# Substitutions in a nanobody against Imm1

The target was the bacterial immunity protein Imm1: MDNKKIVDKIVLCGSNAYEKKYYFNKDFDKIPEQVKEDLHIMCVLFTEEVGGIFLIAFDEDGIPIIQTDSDENDFYYDEVSAGLLVKEVQKNKRELFEALTLYYRVFILKEDPAKILAEVEGTRDE

The starting design was a nanobody of 117 residues: EVQLVESGGGLVQPGGSLTLSCAASGFTFSSASMAWYRQAPGKKRELVAYINILGVAIYMKSVKGRFTISRDNAKNSVYLQMNSLRAEDTAVYYCAAGTGFLRLDYWGQGTLVTVSS

The two are predicted to dock like this:
Amino acid sequence: MDNKKIVDKIVLCGSNAYEKKYYFNKDFDKIPEQVKEDLHIMCVLFTEEVGGIFLIAFDEDGIPIIQTDSDENDFYYDEVSAGLLVKEVQKNKRELFEALTLYYRVFILKEDPAKILAEVEGTRDE
Amino acid sequence: EVQLVESGGGLVQPGGSLTLSCAASGFTFSSASMAWYRQAPGKKRELVAYINILGVAIYMKSVKGRFTISRDNAKNSVYLQMNSLRAEDTAVYYCAAGTGFLRLDYWGQGTLVTVSS
Repeated sequence: MDNKKIVDKIVLCGSNAYEKKYYFNKDFDKIPEQVKEDLHIMCVLFTEEVGGIFLIAFDEDGIPIIQTDSDENDFYYDEVSAGLLVKEVQKNKRELFEALTLYYRVFILKEDPAKILAEVEGTRDE
Repeated sequence: EVQLVESGGGLVQPGGSLTLSCAASGFTFSSASMAWYRQAPGKKRELVAYINILGVAIYMKSVKGRFTISRDNAKNSVYLQMNSLRAEDTAVYYCAAGTGFLRLDYWGQGTLVTVSS
């Protein structure tokens, strides 16, 4: 099965409704078990609702990106409904996505947490 | 109602250790970022340690290596283990909670830590 991956980006997790499979990247196994379960449920519920493929990956700065996809022969896949559900997920899971960015910056990019904190304290003066 | 109740403060000698606890109620603890702040007499309140919902911890420079923040979602609690205490760590310590990175909307009443001979 040719599951699309985001080229040049690290995939966190995803669900494929055609294969009825869930993928979780073991490089992130240190994430608390409850959060891994929440990610699993979120991904599977998405593809159960709209079908197709749902992926969460990181851009080079550690920002989570949602990618959806469908088989070209899936004429019932509703891209508008999928897009609306993506926006709902992004809104409802904003704090989780911010937490994932911090995780990526600290553990994958190896950034100094003190420098990250200084950036935020300066920005919060706005 | 949201409540954050700190405990574990007290008098300790330099080089000693102390564990602060913060019990939280009135909100979904597992979805909240938590932090410890401190305020010494005549000083501005400052961040000591921050922990997000994934357990990623960030410390101010002067306490890194000596203090450890942790959380227990089953007990709705956040902790601050303070080791190798110094006189400069004397302050009122506050537990804080919020929904985003350093967006801390709720605050406890504080617990006093005094490091003195």

Residues are numbered sequentially along each chain, not by an antibody scheme. The nanobody sat against a largely hydrophobic, helical surface. In CDR2, its Ile53, Leu54, Val56 and Ile58 covered a patch that included target Val35, Ala99, Leu102, Tyr103 and Phe107. In CDR3, its Phe101 and Leu102 lay around target Val120, with Arg103 among charged residues nearby. All structures and binding outcomes here were predicted rather than measured.

Each variant was built on the best design so far, called the template.

1. N52S+R103L changed binder Asn52, which rested on target Ala99, and Arg103, which formed a salt bridge with target Glu98 close to the like charges of Arg94 and Arg124. The variant was predicted to be a worse binder than the template. Ser52 only grazed the target, and Leu103 lay against target Arg124. Losing the salt bridge and some packing may have outweighed any relief from repulsion.

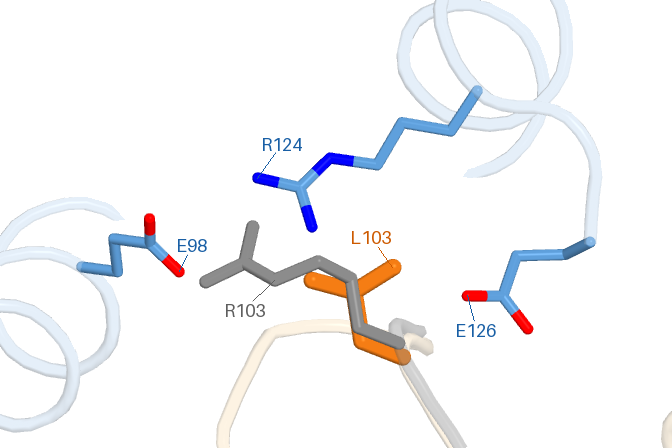
R103L near target Glu98 and Arg124, with the old side chain gray, the new one orange and target residues blue. Each close-up shows one of several predicted models, with close polar atoms joined by dashes; the discussion ignores those that don't recur across predictions.

2. L54W+I58M+R103W replaced Leu54, set among target Val35, Ala99, Leu100 and Tyr103; Ile58, on target Leu102, Pro113 and Leu117; and the salt-bridging Arg103. When these were introduced, predicted binding declined sharply. No reliable pose emerged. The two tryptophans may have been too bulky, but no single substitution could be blamed.

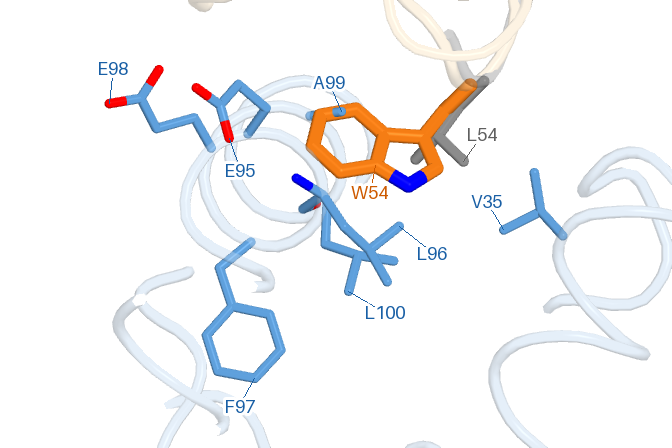
L54W laid onto the template's pose, near target Val35, Leu96, Ala99 and Leu100.

3. G55E added a side chain at a CDR2 position with no steady target contact. Of the template and the variant, the better predicted binder was the variant, which became the new template. Glu55 leaned on target Pro32, while binder Asn52 lost its packing against target Ala99. No salt bridge appeared, so the benefit may have come from glutamate's methylene groups meeting the proline ring, or from a less flexible loop.

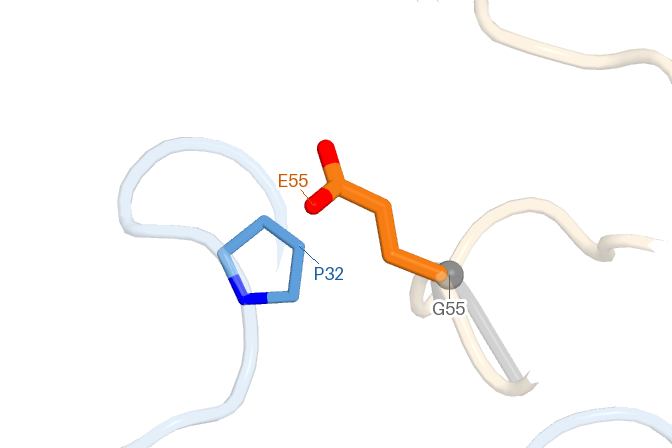
G55E beside target Pro32.

4. L54Y+T99R altered Leu54, whose hydrophobic patch now included target Pro32, and Thr99 in CDR3, which touched target Glu95. Applied to the template, the pair strongly disfavored modelled binding. The complex could not be placed with confidence. Arginine might seem a natural partner for Glu95, but either it or the larger ring at position 54 may have lacked room.

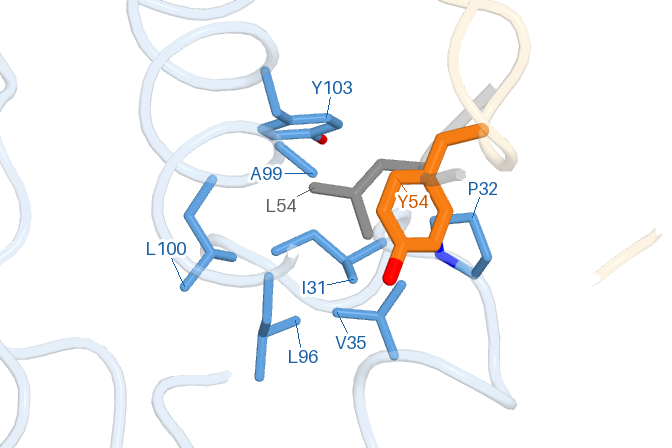
L54Y among target Ile31, Pro32, Val35, Leu100 and Tyr103.

5. M34K+T99S+R103S changed Met34 in CDR1, which had no steady contact, along with Thr99 and Arg103, the partners of target Glu95 and Glu98. This variant was computed to bind less well than the template. Ser99 merely brushed Glu95, and neither Lys34 nor Ser103 engaged the target. The lost contacts could account for this, as could a charge at position 34, which usually points into a nanobody's core.

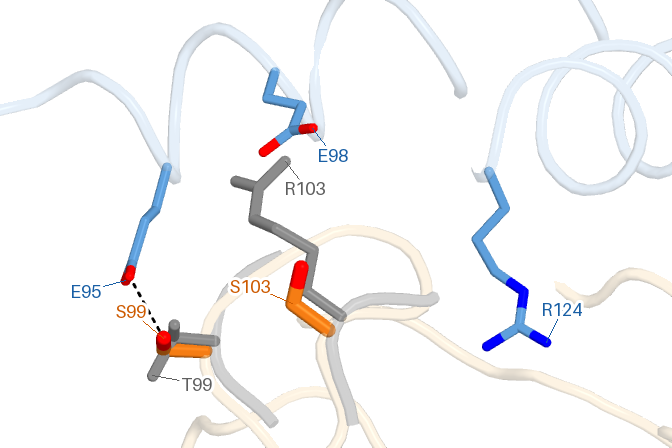
T99S and R103S near target Glu95, Glu98 and Arg124.

6. G100N replaced a CDR3 glycine that lightly touched target Glu98. With this substitution, predicted binding fell steeply. Asn100 made the same faint contact, but binder Phe101 lost target Ile116 and binder Arg103 lost its salt bridge. Glycine allows backbone shapes and tight spacing that other residues resist, so it probably helped the loop position its neighbors.

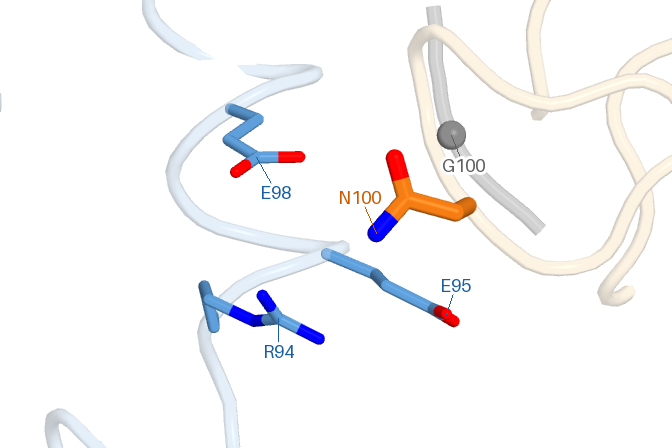
G100N near target Arg94, Glu95 and Glu98.

7. S30Y+R103E+L104F reversed the charge of Arg103, the partner of target Glu98, and changed Ser30 in CDR1 and Leu104 in CDR3, neither in steady contact. Of the two designs, the variant was expected to bind better, and all three substitutions were carried forward. Tyr30 lay against target Gln34 and Asp38, hydrogen bonding to the latter. Binder Leu54 reached target Ile31, and framework Lys64 formed a salt bridge with target Asp112. Glu103 and Phe104 made no steady contact, so the tyrosine was a plausible but unproven source of the gain. The Glu98 salt bridge was evidently dispensable here.

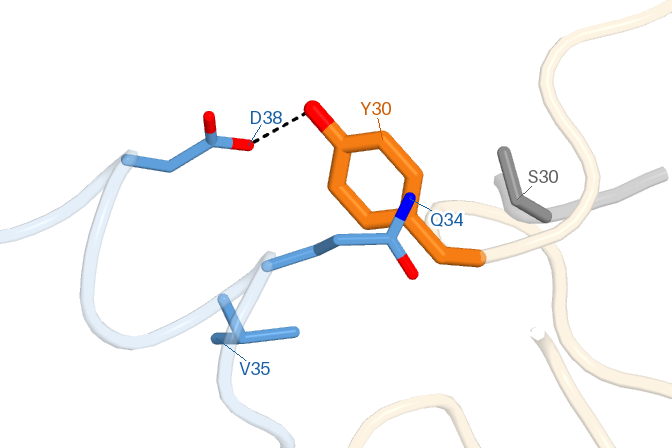
S30Y beside target Gln34, Val35 and Asp38.

8. Y30S+S33N took the tyrosine off target Gln34 and Asp38 and changed Ser33, a CDR1 residue without steady contact. Applied to the template, the pair disfavored predicted binding. Neither new residue engaged the target, and the salt bridge of binder Lys64 disappeared. New contacts in CDR2, including a hydrogen bond from Asn52 to the backbone of target Ala99, apparently did not make up for the losses.

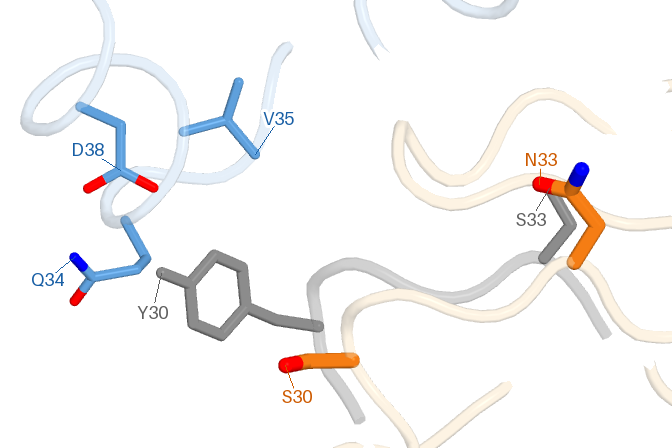
Y30S and S33N with target Gln34, Val35 and Asp38.

9. I53M+L54V+F101N changed three hydrophobic residues: Ile53 on target Leu96 and Ala99, Leu54 in its patch, and Phe101 on target Leu102 and Val120. The variant was predicted to be about as good a binder as the template, which was retained. Val54 gave up target Val35 and Leu100, but Met53 picked up Val35. Asn101 hydrogen bonded to the backbone of target Glu98, so gains and losses may have cancelled.

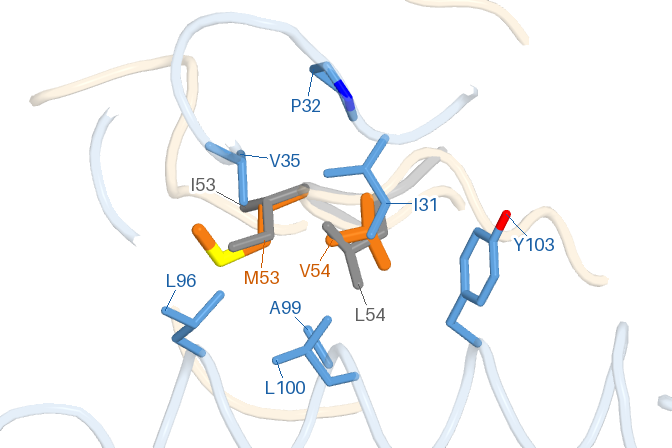
L54V and I53M among target Ile31, Val35, Leu96, Ala99 and Tyr103.

10. Y30L+L54K+L102Y replaced Tyr30 on target Gln34 and Asp38, Leu54 in its patch, and binder Leu102 on target Leu117. When these entered the template, computed binding dropped greatly. The variant had no dependable pose. Burying a lysine's charge among hydrophobic side chains is costly and was one likely cause, though both other substitutions could have contributed.

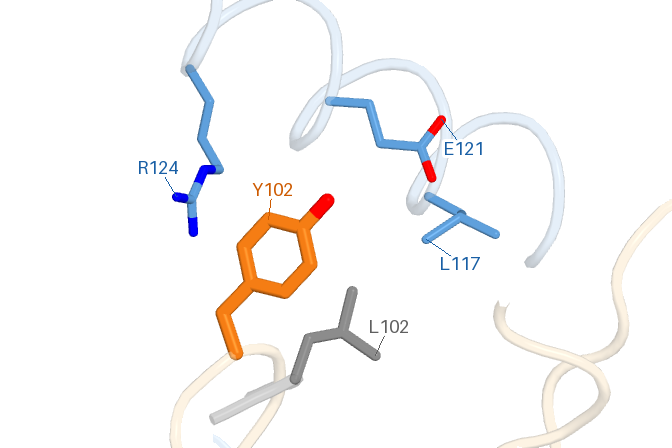
L102Y laid onto the template's pose, near target Leu117, Glu121 and Arg124.

11. N52I+L54W changed Asn52, which skimmed target Ala99 and Leu102, and Leu54, nestled against target Ile31, Val35, Ala99, Leu100 and Tyr103. Between template and variant, the better predicted binder was by far the template. The pose was too uncertain to assign contacts. Every variant with an aromatic residue at position 54 had fared this way, suggesting limited room, although each carried other substitutions too.

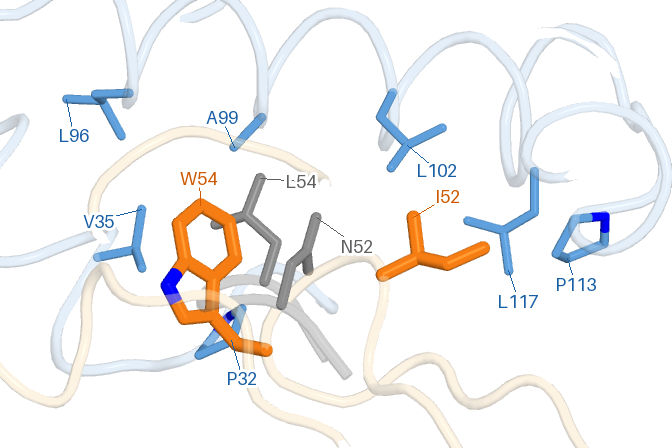
L54W and N52I near target Pro32, Val35, Ala99 and Leu102.

12. Y30W+A57E changed Tyr30, on target Gln34 and Asp38, and Ala57 in CDR2, which just reached target Pro113. Applied to the template, the pair favored predicted binding and was carried forward. Trp30 lost the hydrogen bond but kept both neighbors and added target Val35, which binder Ile53 now touched as well. Glu57 remained marginal to the interface. The broader indole ring probably helped by joining the CDR1 contact to the hydrophobic patch under CDR2, though a contribution from Glu57 could not be excluded.

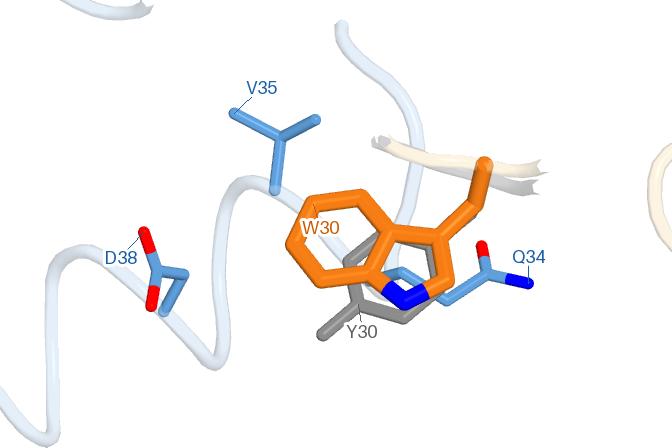
Y30W beside target Gln34, Val35 and Asp38.

13. W30M+Y50F+F101E replaced Trp30 on target Gln34, Val35 and Asp38; Tyr50 in CDR2, which grazed target Leu102; and Phe101 on target Leu102 and Val120. The variant was modelled as a poorer binder than the template. Met30 kept only Gln34, Phe50 settled onto target Leu102, and Glu101 lay against target Glu98 and Ala99. Reduced hydrophobic cover and the meeting of two acidic side chains were both plausible costs.

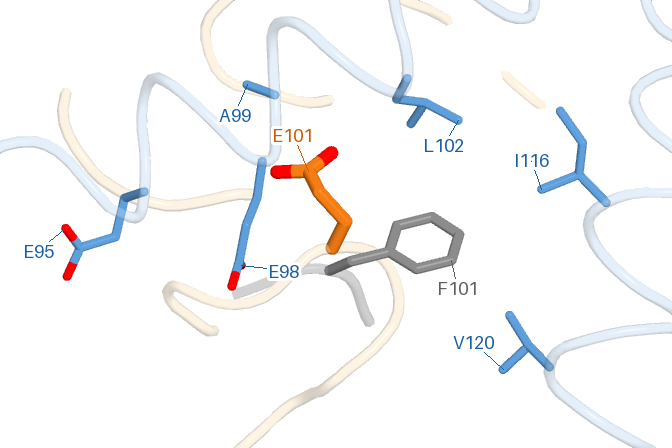
F101E near target Glu98, Ala99, Leu102 and Val120.

14. W30M+T99P changed the same tryptophan together with Thr99, which rested on target Glu95. On their introduction, predicted binding declined. Met30 again held only target Gln34, and Pro99 scarcely reached Glu95. As in the previous variant, binder Ile53 lost target Val35 and binder Lys64 lost its salt bridge. These repeated losses pointed toward the shared methionine, though proline may also have strained CDR3.

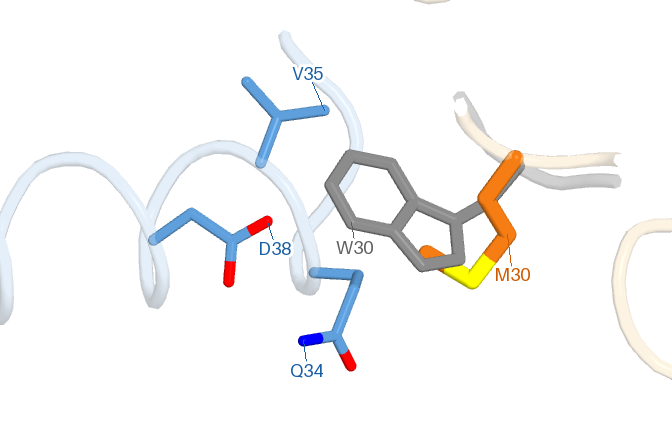
W30M beside target Gln34, Val35 and Asp38.

15. W30F+T99S+E103S altered Trp30 on target Gln34, Val35 and Asp38, Thr99 on target Glu95, and Glu103, in faint contact with target Arg124. Of the two designs, the template was the better predicted binder. Ser99 retained Glu95 and Ser103 had no steady partner, while Phe30 reached only Gln34. A plain phenyl ring seemed too small to cover the surface that tryptophan spanned.

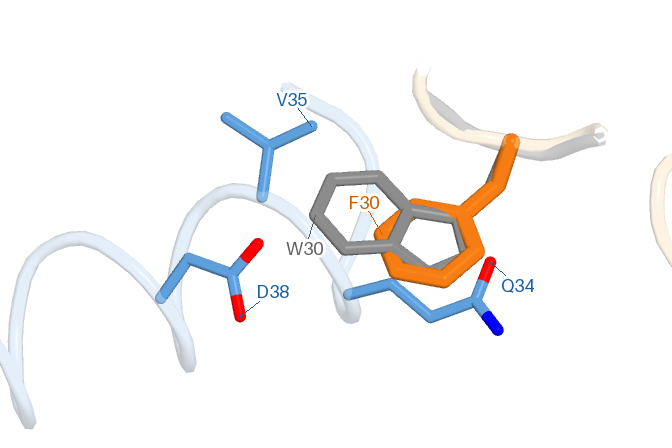
W30F beside target Gln34, Val35 and Asp38.

16. W30I changed only the tryptophan lying across target Gln34, Val35 and Asp38. Applied to the template, it heavily disfavored computed binding. Ile30 hardly touched Gln34 and binder Ile53 lost Val35, although binder Leu102 gained contact with target Leu117. This variant isolated the effect of position 30, where a short, branched side chain presumably lacked the reach of the indole.

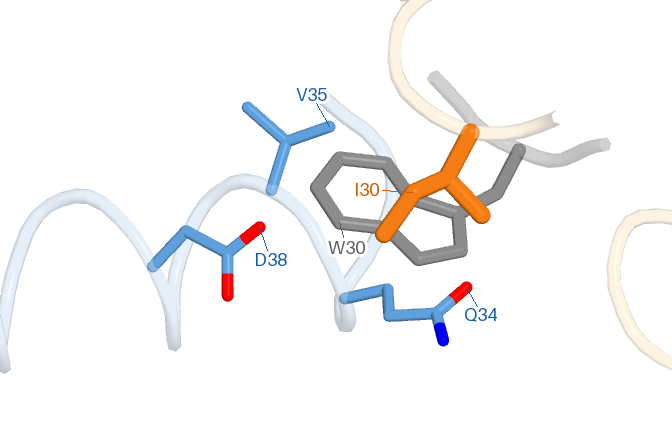
W30I beside target Gln34, Val35 and Asp38.

17. L102S replaced the CDR3 leucine, which in this template made only glancing contact with target Leu117 and Val120. When it was introduced, predicted binding declined sharply. Ser102 just brushed target Arg124, and the salt bridge between binder Lys64 and target Asp112 was lost. The leucine's light contacts did not explain so large an effect; it may have supported the loop's shape or shielded the interface from water.

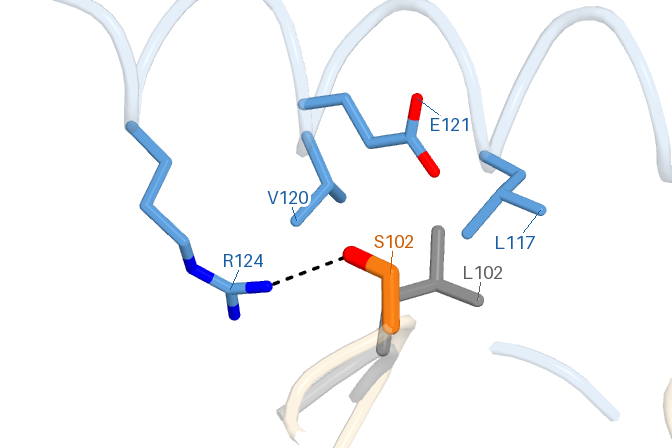
L102S near target Leu117, Val120 and Arg124.

The best design overall was variant 12, which differed from the start by S30W+G55E+A57E+R103E+L104F. It was predicted to bind far better than the starting design, and its interface was modelled with confidence.

Its sequence was: EVQLVESGGGLVQPGGSLTLSCAASGFTFWSASMAWYRQAPGKKRELVAYINILEVEIYMKSVKGRFTISRDNAKNSVYLQMNSLRAEDTAVYYCAAGTGFLEFDYWGQGTLVTVSS

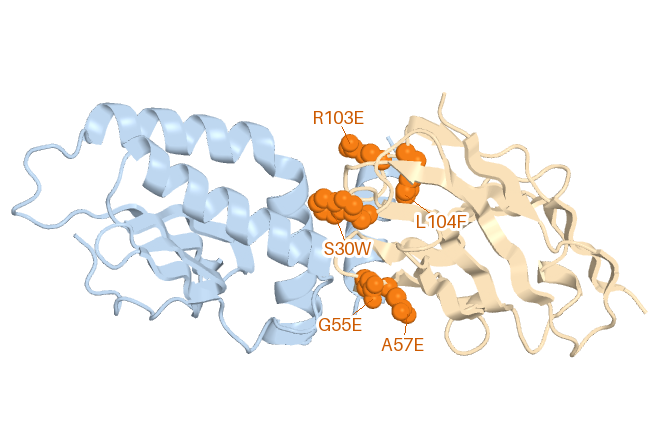
The final complex, with the target pale blue, the binder pale orange and the side chains that differ from the start as orange spheres.

Against Imm1, the predictions favored a hydrophobic center of medium-sized aliphatic residues: binder Ile53, Leu54, Val56 and Ile58, flanked by Leu47 and Phe101. They favored extending it with a broad aromatic residue at position 30, preferably tryptophan, across target Gln34, Val35 and Asp38, and with Glu55 against target Pro32. At the rim, the best design kept Lys64 paired with target Asp112 and Thr99 on target Glu95, and it needed no salt bridge from position 103.

The clearest things to avoid, each predicted from a single substitution, were isoleucine at binder position 30, asparagine in place of Gly100 and serine in place of the binder's Leu102. On the less direct evidence of combined substitutions, the predictions also favored keeping position 54 to leucine or perhaps valine, and away from aromatic rings or lysine.